User: What surface does this nanobody cover on its target, an ATP cone domain-containing protein from Thiolapillus sp.?

Target: MKTIKRNGQVVEFDATKIEDAVKNCILDAEGLKAPGTTVDAANNSRIHEIARRITTLVVDTLKRRDRENVHIEDIQDQVELALMREGHHQYARA

Starting nanobody: QVQLVESGGGSVQAGGSLRLSCAASGVTDSLSLMGWFRQAPGKQREFVAAIRRSSGSTYYADSVKGRFTITRDNAKNTMYLQMDSLKPEDTAVYYCNALDFRDLKLLGSYWGQGTQVTVSS

This is the structural model for those sequences.
């Protein structure tokens, strides 16, 4: 399975980039609160587990489509949906 | 800046129906996914339904499939949740949520103030 970027470039599909992006989304969402007073930095393993779970869900959904190539917008759509559905428990404290 | 305002909540007997509305205002061009959550007293907030603005694709929690229908009116920037065959277990505060997500970055997550739905036995 390969990824089609917005510029039309075709690259190898890389699930680690998805996982890193999800981790950054979670960190950014938690960092949007008042600095130093509401930030919970103690739970990095929790954030990694959520990112891995979301990444697995996204990859499995894309693979079920049985397509040789996946557009970057489709990847973004699935990440966004998974963040809304599965990230609720984590964003609820936000 | 985006503001979300829910309406349509109220009290209804079991088996009845309600229609919730979520009107979005402000800079709404980039909102790609809108959805509904609910929170019953003493419970965690849970996902109910979502709709993608571009494609109209809909997604539902298993507990509401077949009873709830999410729709949208892009001209009014309003999304709706039609709730049929209501059960006492549906009693909760319902919140609308909208995401601004681009380039694998969460640029914004917006919440309404919530609207109470009460379903009596």
């Amino acid at each position: 399975m390969k990824t089609i970027k917005r510029n039309g470039q075709v690259v190898e599909f890389d699930a680690t980039k998805i996982e890193d992006a999800v981790k950054n989304c979670i960190l950014d969402a938690e960092g949007l609160k008042a600095p130093g007073t509401t930030v919970d930095a103690a739970n990095n393993s929790r954030i990694h587990e959520i990112a891995r779970r979301i990444t697995t869900l996204v990859v499995d959904t894309l693979k079920r489509r049985d397509r040789e190539n996946v557009h970057i917008e489709d990847i973004q759509d699935q990440v966004e949906l998974a963040l809304m559905r599965e990230g609720h428990h984590q964003y609820a404290r936000a | 800046q985006v503001q979300l305002v829910e309406s349509g909540g109220g009290s209804v007997q079991a088996g009845g129906s309600l229609r919730l509305s979520c009107a979005a205002s402000g800079v709404t061009d980039s909102l790609s996914l809108m959805g509904w959550f609910r929170q019953a007293p003493g419970k965690q907030r849970e996902f109910v339904a979502a709709i993608r603005r571009s494609s109209g694709s809909t997604y539902y929690a298993d507990s509401v499939k077949g009873r709830f229908t999410i729709t949208r009116d892009n001209a009014k920037n309003t999304m709706y949740l039609q709730m049929d065959s209501l059960k006492p277990e549906d009693t909760a505060v319902y919140y609308c949520n909208a995401l601004d997500f681009r380039d694998l970055k969460l640029l914004g997550s917006y919440w309404g103030q919530g609207t109470q739905v009460t379903v009596s036995s």

Model: It covers a mostly helical face, where the target's nonpolar A21, C25, V79, L81, L83 and M84 lie among polar residues such as Q76, D77 and E80. All structures and binding outcomes here are computed, not measured. Numbering is sequential along each chain and follows no antibody scheme. Each step mutates the running best, initially the starting nanobody.

User: What does F101S do in the binder's CDR3 loop?

Model: It is far inferior by the score. F101 lies against the target's Q76, V79, E80 and L83, whereas the serine variant cannot be placed reliably. A small polar side chain probably leaves that patch uncovered.

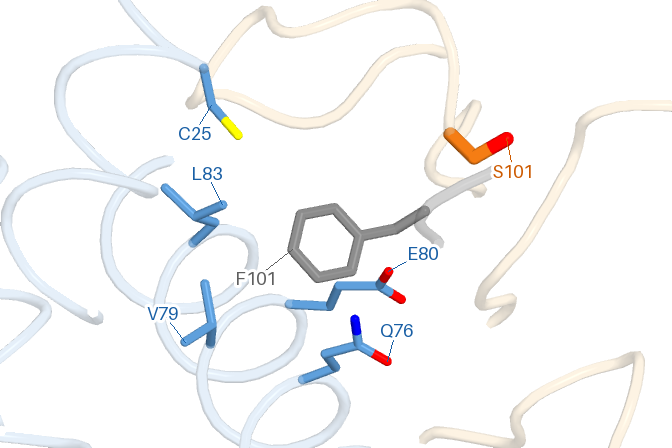
F101S, with the old side chain gray, the new one orange, and target residues C25, Q76, V79, E80 and L83 blue. Each close-up shows one of several predicted models, with close polar atoms joined by dashes; the text counts only contacts that most of the models share.

User: And L33M, in CDR1?

Model: By the score, this mutation is inferior. Methionine touches the target's E80, L81 and M84 as leucine does, but the binder shifts. Its Y59 gains a hydrogen bond to target D77, while R52 and D103 lose bonds to target D77 and Q76, respectively. Branched leucine may hold the arrangement better.

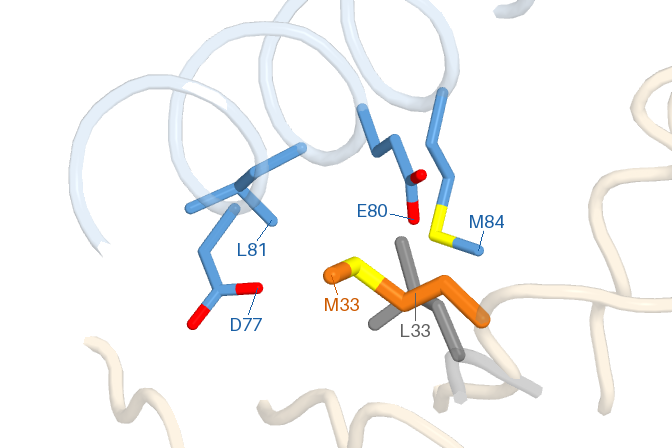
L33M beside target residues D77, E80, L81 and M84.

User: What about S32Y and L33Y in CDR1, together with F101Y?

Model: The combination is far inferior by the score. Beforehand, S32 hydrogen-bonds to target E80, which L33 and F101 also touch; afterwards, the binder's position is uncertain. Three tyrosines may crowd this area, though the step cannot single one out.

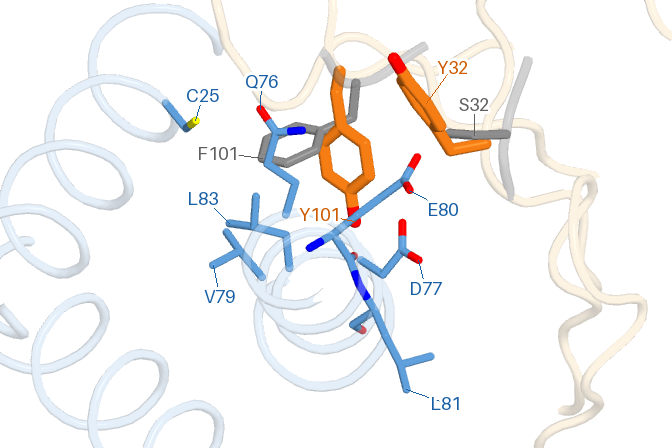
F101Y and S32Y laid onto the earlier pose, with target residues including Q76, D77 and E80.

User: How does F101K fare?

Model: It is inferior by the score, so the starting design remains the running best. The ring's contacts with target Q76, V79, E80 and L83 give way to an unreliable placement. Lysine could in principle pair with E80, but a flexible, charged chain seems a poor substitute for a flat, nonpolar ring.

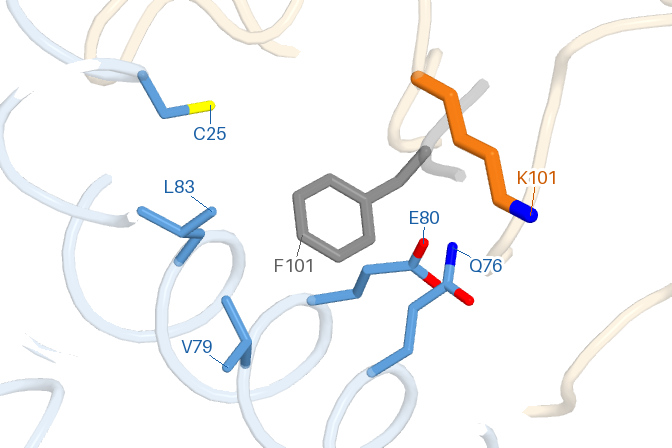
F101K near the target's C25, Q76, V79, E80 and L83.

User: Suppose S32T comes with L99F and D100A in CDR3?

Model: That design is superior by the score and becomes the running best. T32 keeps the hydrogen bond to target E80. Position 99 goes from touching target E80 and M84 to L83 and M84, a nonpolar pair that plausibly suits phenylalanine. Position 100 makes no consistent contact either way, and binder L104 loses its backbone bond to target Q76. No single mutation can take the credit.

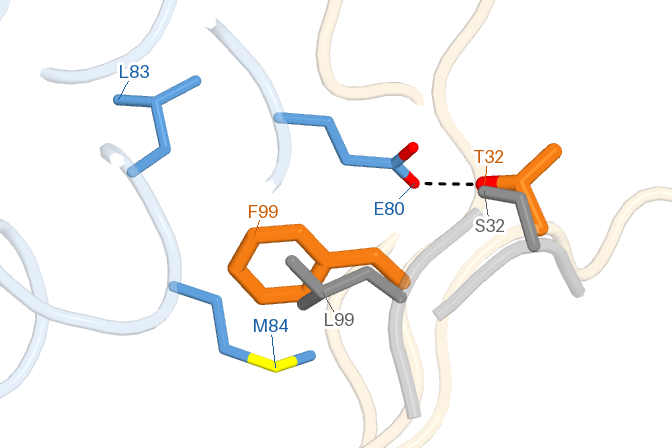
L99F and S32T with target residues E80, L83 and M84.

User: What happens with F101Y alone on that design?

Model: The result is far inferior by the score. Phenylalanine rests on the target's Q76, V79, E80 and L83, yet adding one hydroxyl leaves no dependable pose. The site may lack room or a hydrogen-bond partner for that group.

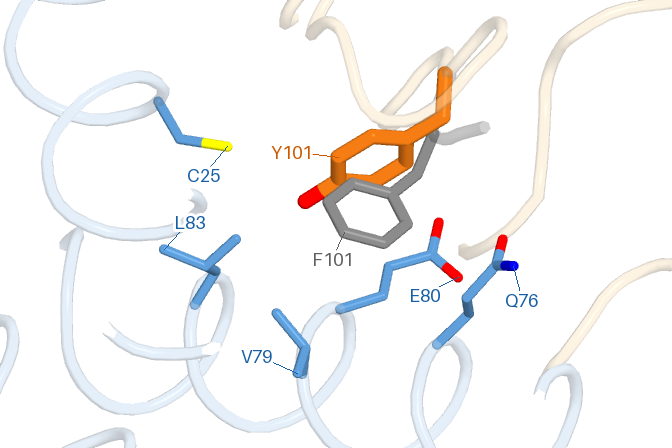
F101Y overlaid on the earlier pose, beside target C25, Q76, V79, E80 and L83.

User: And L104F, further along CDR3?

Model: Superior by the score, it is carried forward. Leucine touches the target's A21, Q76 and V79; phenylalanine keeps these, reaches I72 and I75, and restores the backbone hydrogen bond to Q76. Binder L106 also meets target Y91. The larger ring probably fills a hydrophobic recess more completely.

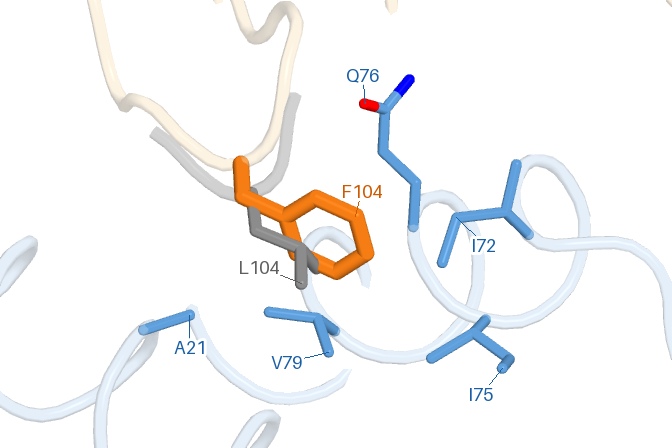
L104F among target residues A21, I72, I75, Q76 and V79.

User: What does S57T do in CDR2?

Model: It is about level by the score, so S57 stays. Neither side chain consistently reaches the target, which may be why the extra methyl matters little. Binder W111 loses contact with target H88 at no evident cost.

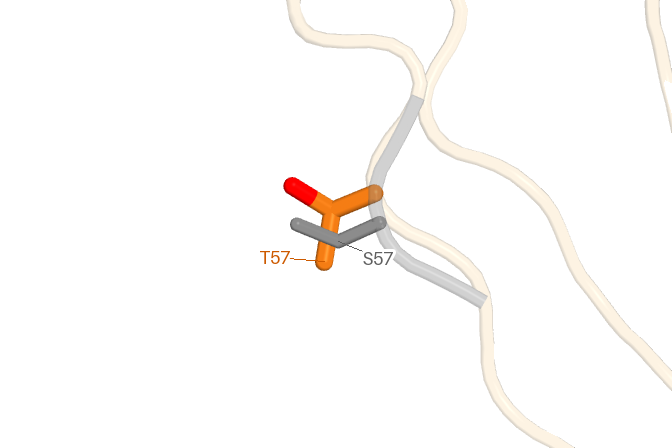
S57T, with no target residue near enough to draw.

User: How about S109I, in CDR3?

Model: This step is superior by the score and gives the new running best. Serine hydrogen-bonds with the backbone of target Y91 and A94, while isoleucine leans against Y91 instead. The binder's F99 and L106 also pick up contacts with target E80 and C25, respectively. Nonpolar packing appears to be worth more here than those hydrogen bonds, for which water can compete.

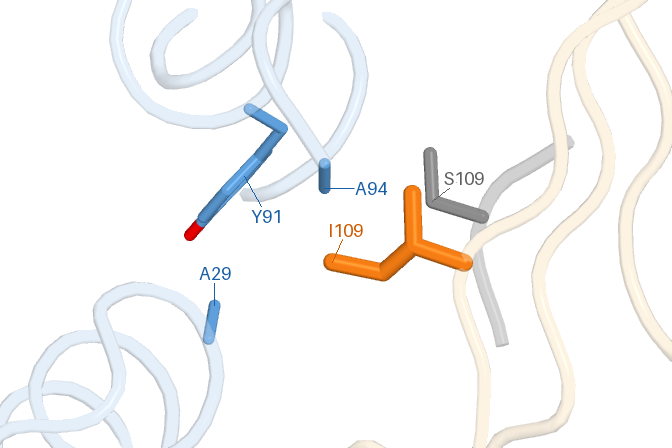
S109I alongside target residues A29, Y91 and A94.

User: What follows from L33R, F99W and I109L together?

Model: They are far inferior by the score. R33 retains leucine's partners and adds salt bridges to target D77 and E80, while W99 and L109 touch the same residues as their predecessors. R33 also bonds to the D77 backbone as binder R52 loses that bond, and L106 leaves target C25. The contacts do not readily explain so large a drop, although two arginines competing for the same acids could contribute.

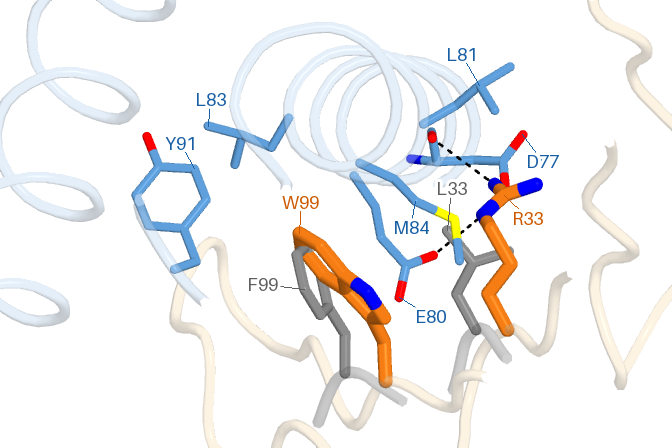
L33R and F99W with target residues D77, E80, L81, L83, M84 and Y91.

User: And M34L, in CDR1?

Model: By the score it is essentially unchanged, and M34 is retained. Both residues only graze target M84, so this conservative swap probably alters little. A new contact between binder R45 and target A92 brings no clear benefit.

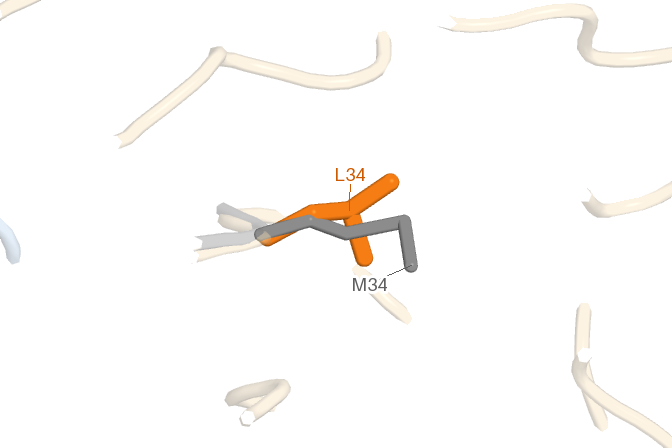
M34L, without any target residue close enough to show.

User: What about G35S in CDR1, with F101W and R102Y in CDR3?

Model: This set is inferior by the score. W101 keeps target Q76 and V79, reaches A21 and C25, and hydrogen-bonds to E80, but gives up L83. Positions 35 and 102 hardly contact the target before or after. The binder shifts, losing T32's bond to target E80 and L33's contact with target M84. The bulkier tryptophan may drive that movement, but its effect is not isolated.

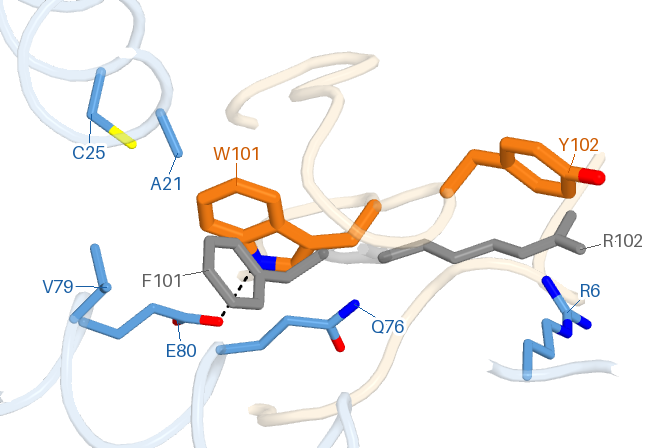
F101W and R102Y, with the old binder laid onto the new pose, near target R6, A21, C25, Q76, V79 and E80.

User: How does T32S fare alongside N97Y and L106F in CDR3?

Model: The trio is far inferior by the score. In the running best, T32 bonds to target E80, N97 skims target M84 and L106 touches target C25; the variant has no trustworthy placement. Serine at 32 makes the same bond in the starting design, so crowding by the new rings seems a likelier cause.

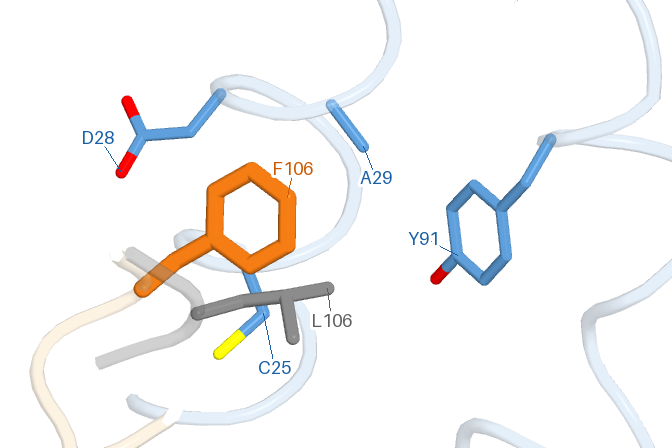
L106F superimposed on the earlier pose, with target C25, D28, A29 and Y91.

User: And T32N by itself?

Model: It comes out inferior by the score. Threonine's hydrogen bond to target E80 disappears, and asparagine finds no lasting partner. Since serine also makes this bond, a short side chain with a hydroxyl seems to have the reach and geometry for that carboxylate.

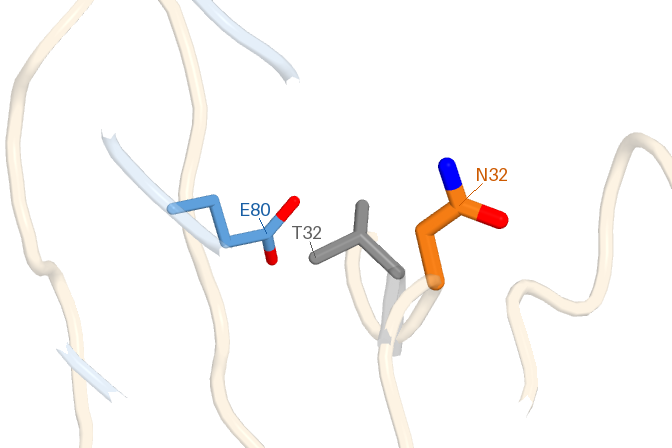
T32N next to target residue E80.

User: What is the effect of F101A?

Model: Alanine is far inferior by the score. It still touches target E80 but loses Q76, V79 and L83, and binder F99 comes away from E80. A methyl group apparently cannot fill the space the ring occupies.

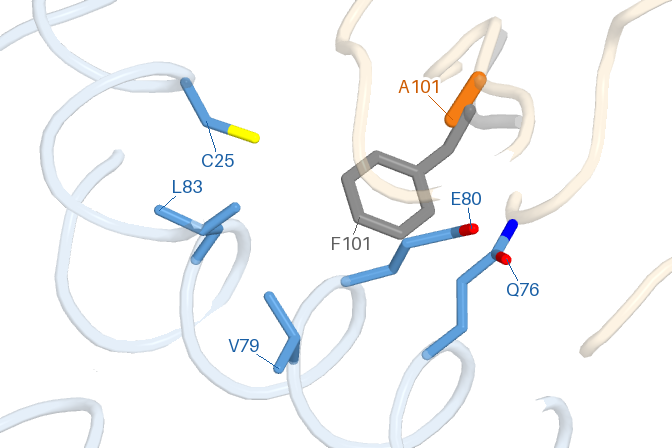
F101A facing target residues C25, Q76, V79, E80 and L83.

User: What about combining S57R, F99L and I109N?

Model: That variant is inferior by the score and is not kept. R57 brings a positive charge near the target's R65. L99 retains only target M84, dropping E80, L83 and Y91, and N109 scarcely reaches Y91. Repulsion and reduced packing may both contribute, but their shares cannot be separated.

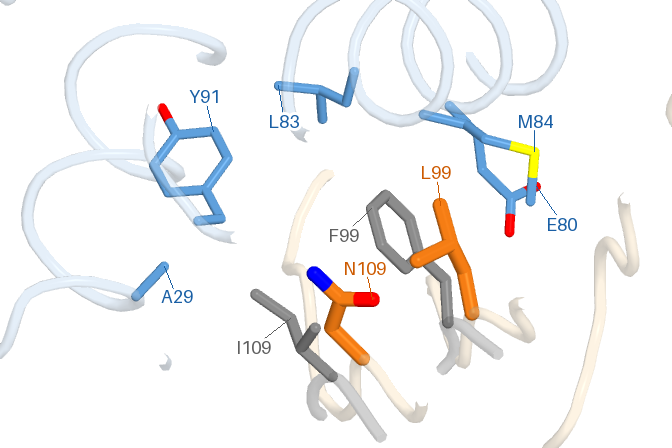
F99L and I109N with target residues A29, E80, L83, M84 and Y91.

User: Which design is best overall?

Model: The one carrying S32T, L99F, D100A, L104F and S109I. It is far superior to the start by the score, and its interface is predicted with confidence.

Final nanobody: QVQLVESGGGSVQAGGSLRLSCAASGVTDSLTLMGWFRQAPGKQREFVAAIRRSSGSTYYADSVKGRFTITRDNAKNTMYLQMDSLKPEDTAVYYCNAFAFRDFKLLGIYWGQGTQVTVSS

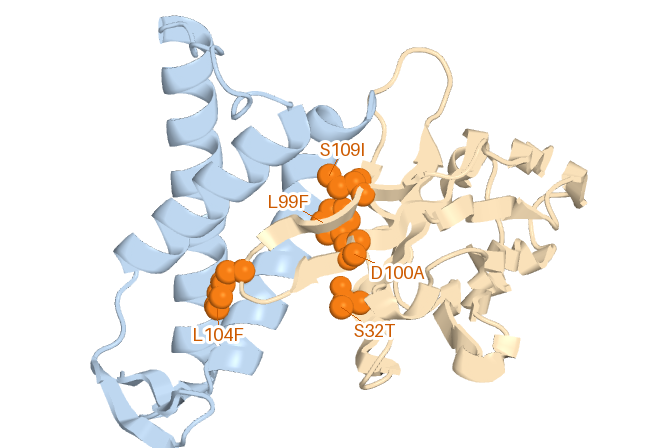
The whole final complex, with the target pale blue, the binder pale orange and side chains that differ from the start as orange spheres.

User: What does this target want from a binder?

Model: The predictions favor a hydrophobic CDR3 spread across the target's helices. Phenylalanine at 101, over target Q76, V79, E80 and L83, outperforms every replacement tried. They also favor phenylalanine at 104, reaching target I72 and I75, and isoleucine at 109 against target Y91. F99 covers target L83 and M84, though its support comes only from combined mutations.

Around that core, the favored design has leucine at 33 on target L81 and M84, with framework F37 and F47 extending the coverage. Its polar anchors include a small hydroxyl side chain at 32 for target E80, R52 for target D77 and E80, and D103 for target R6.

The predictions argue against shrinking F101 or making it polar, against methionine at 33 and asparagine at 32, and, less specifically, against adding several bulky residues at once. Conservative changes at 34 and 57 make little predicted difference.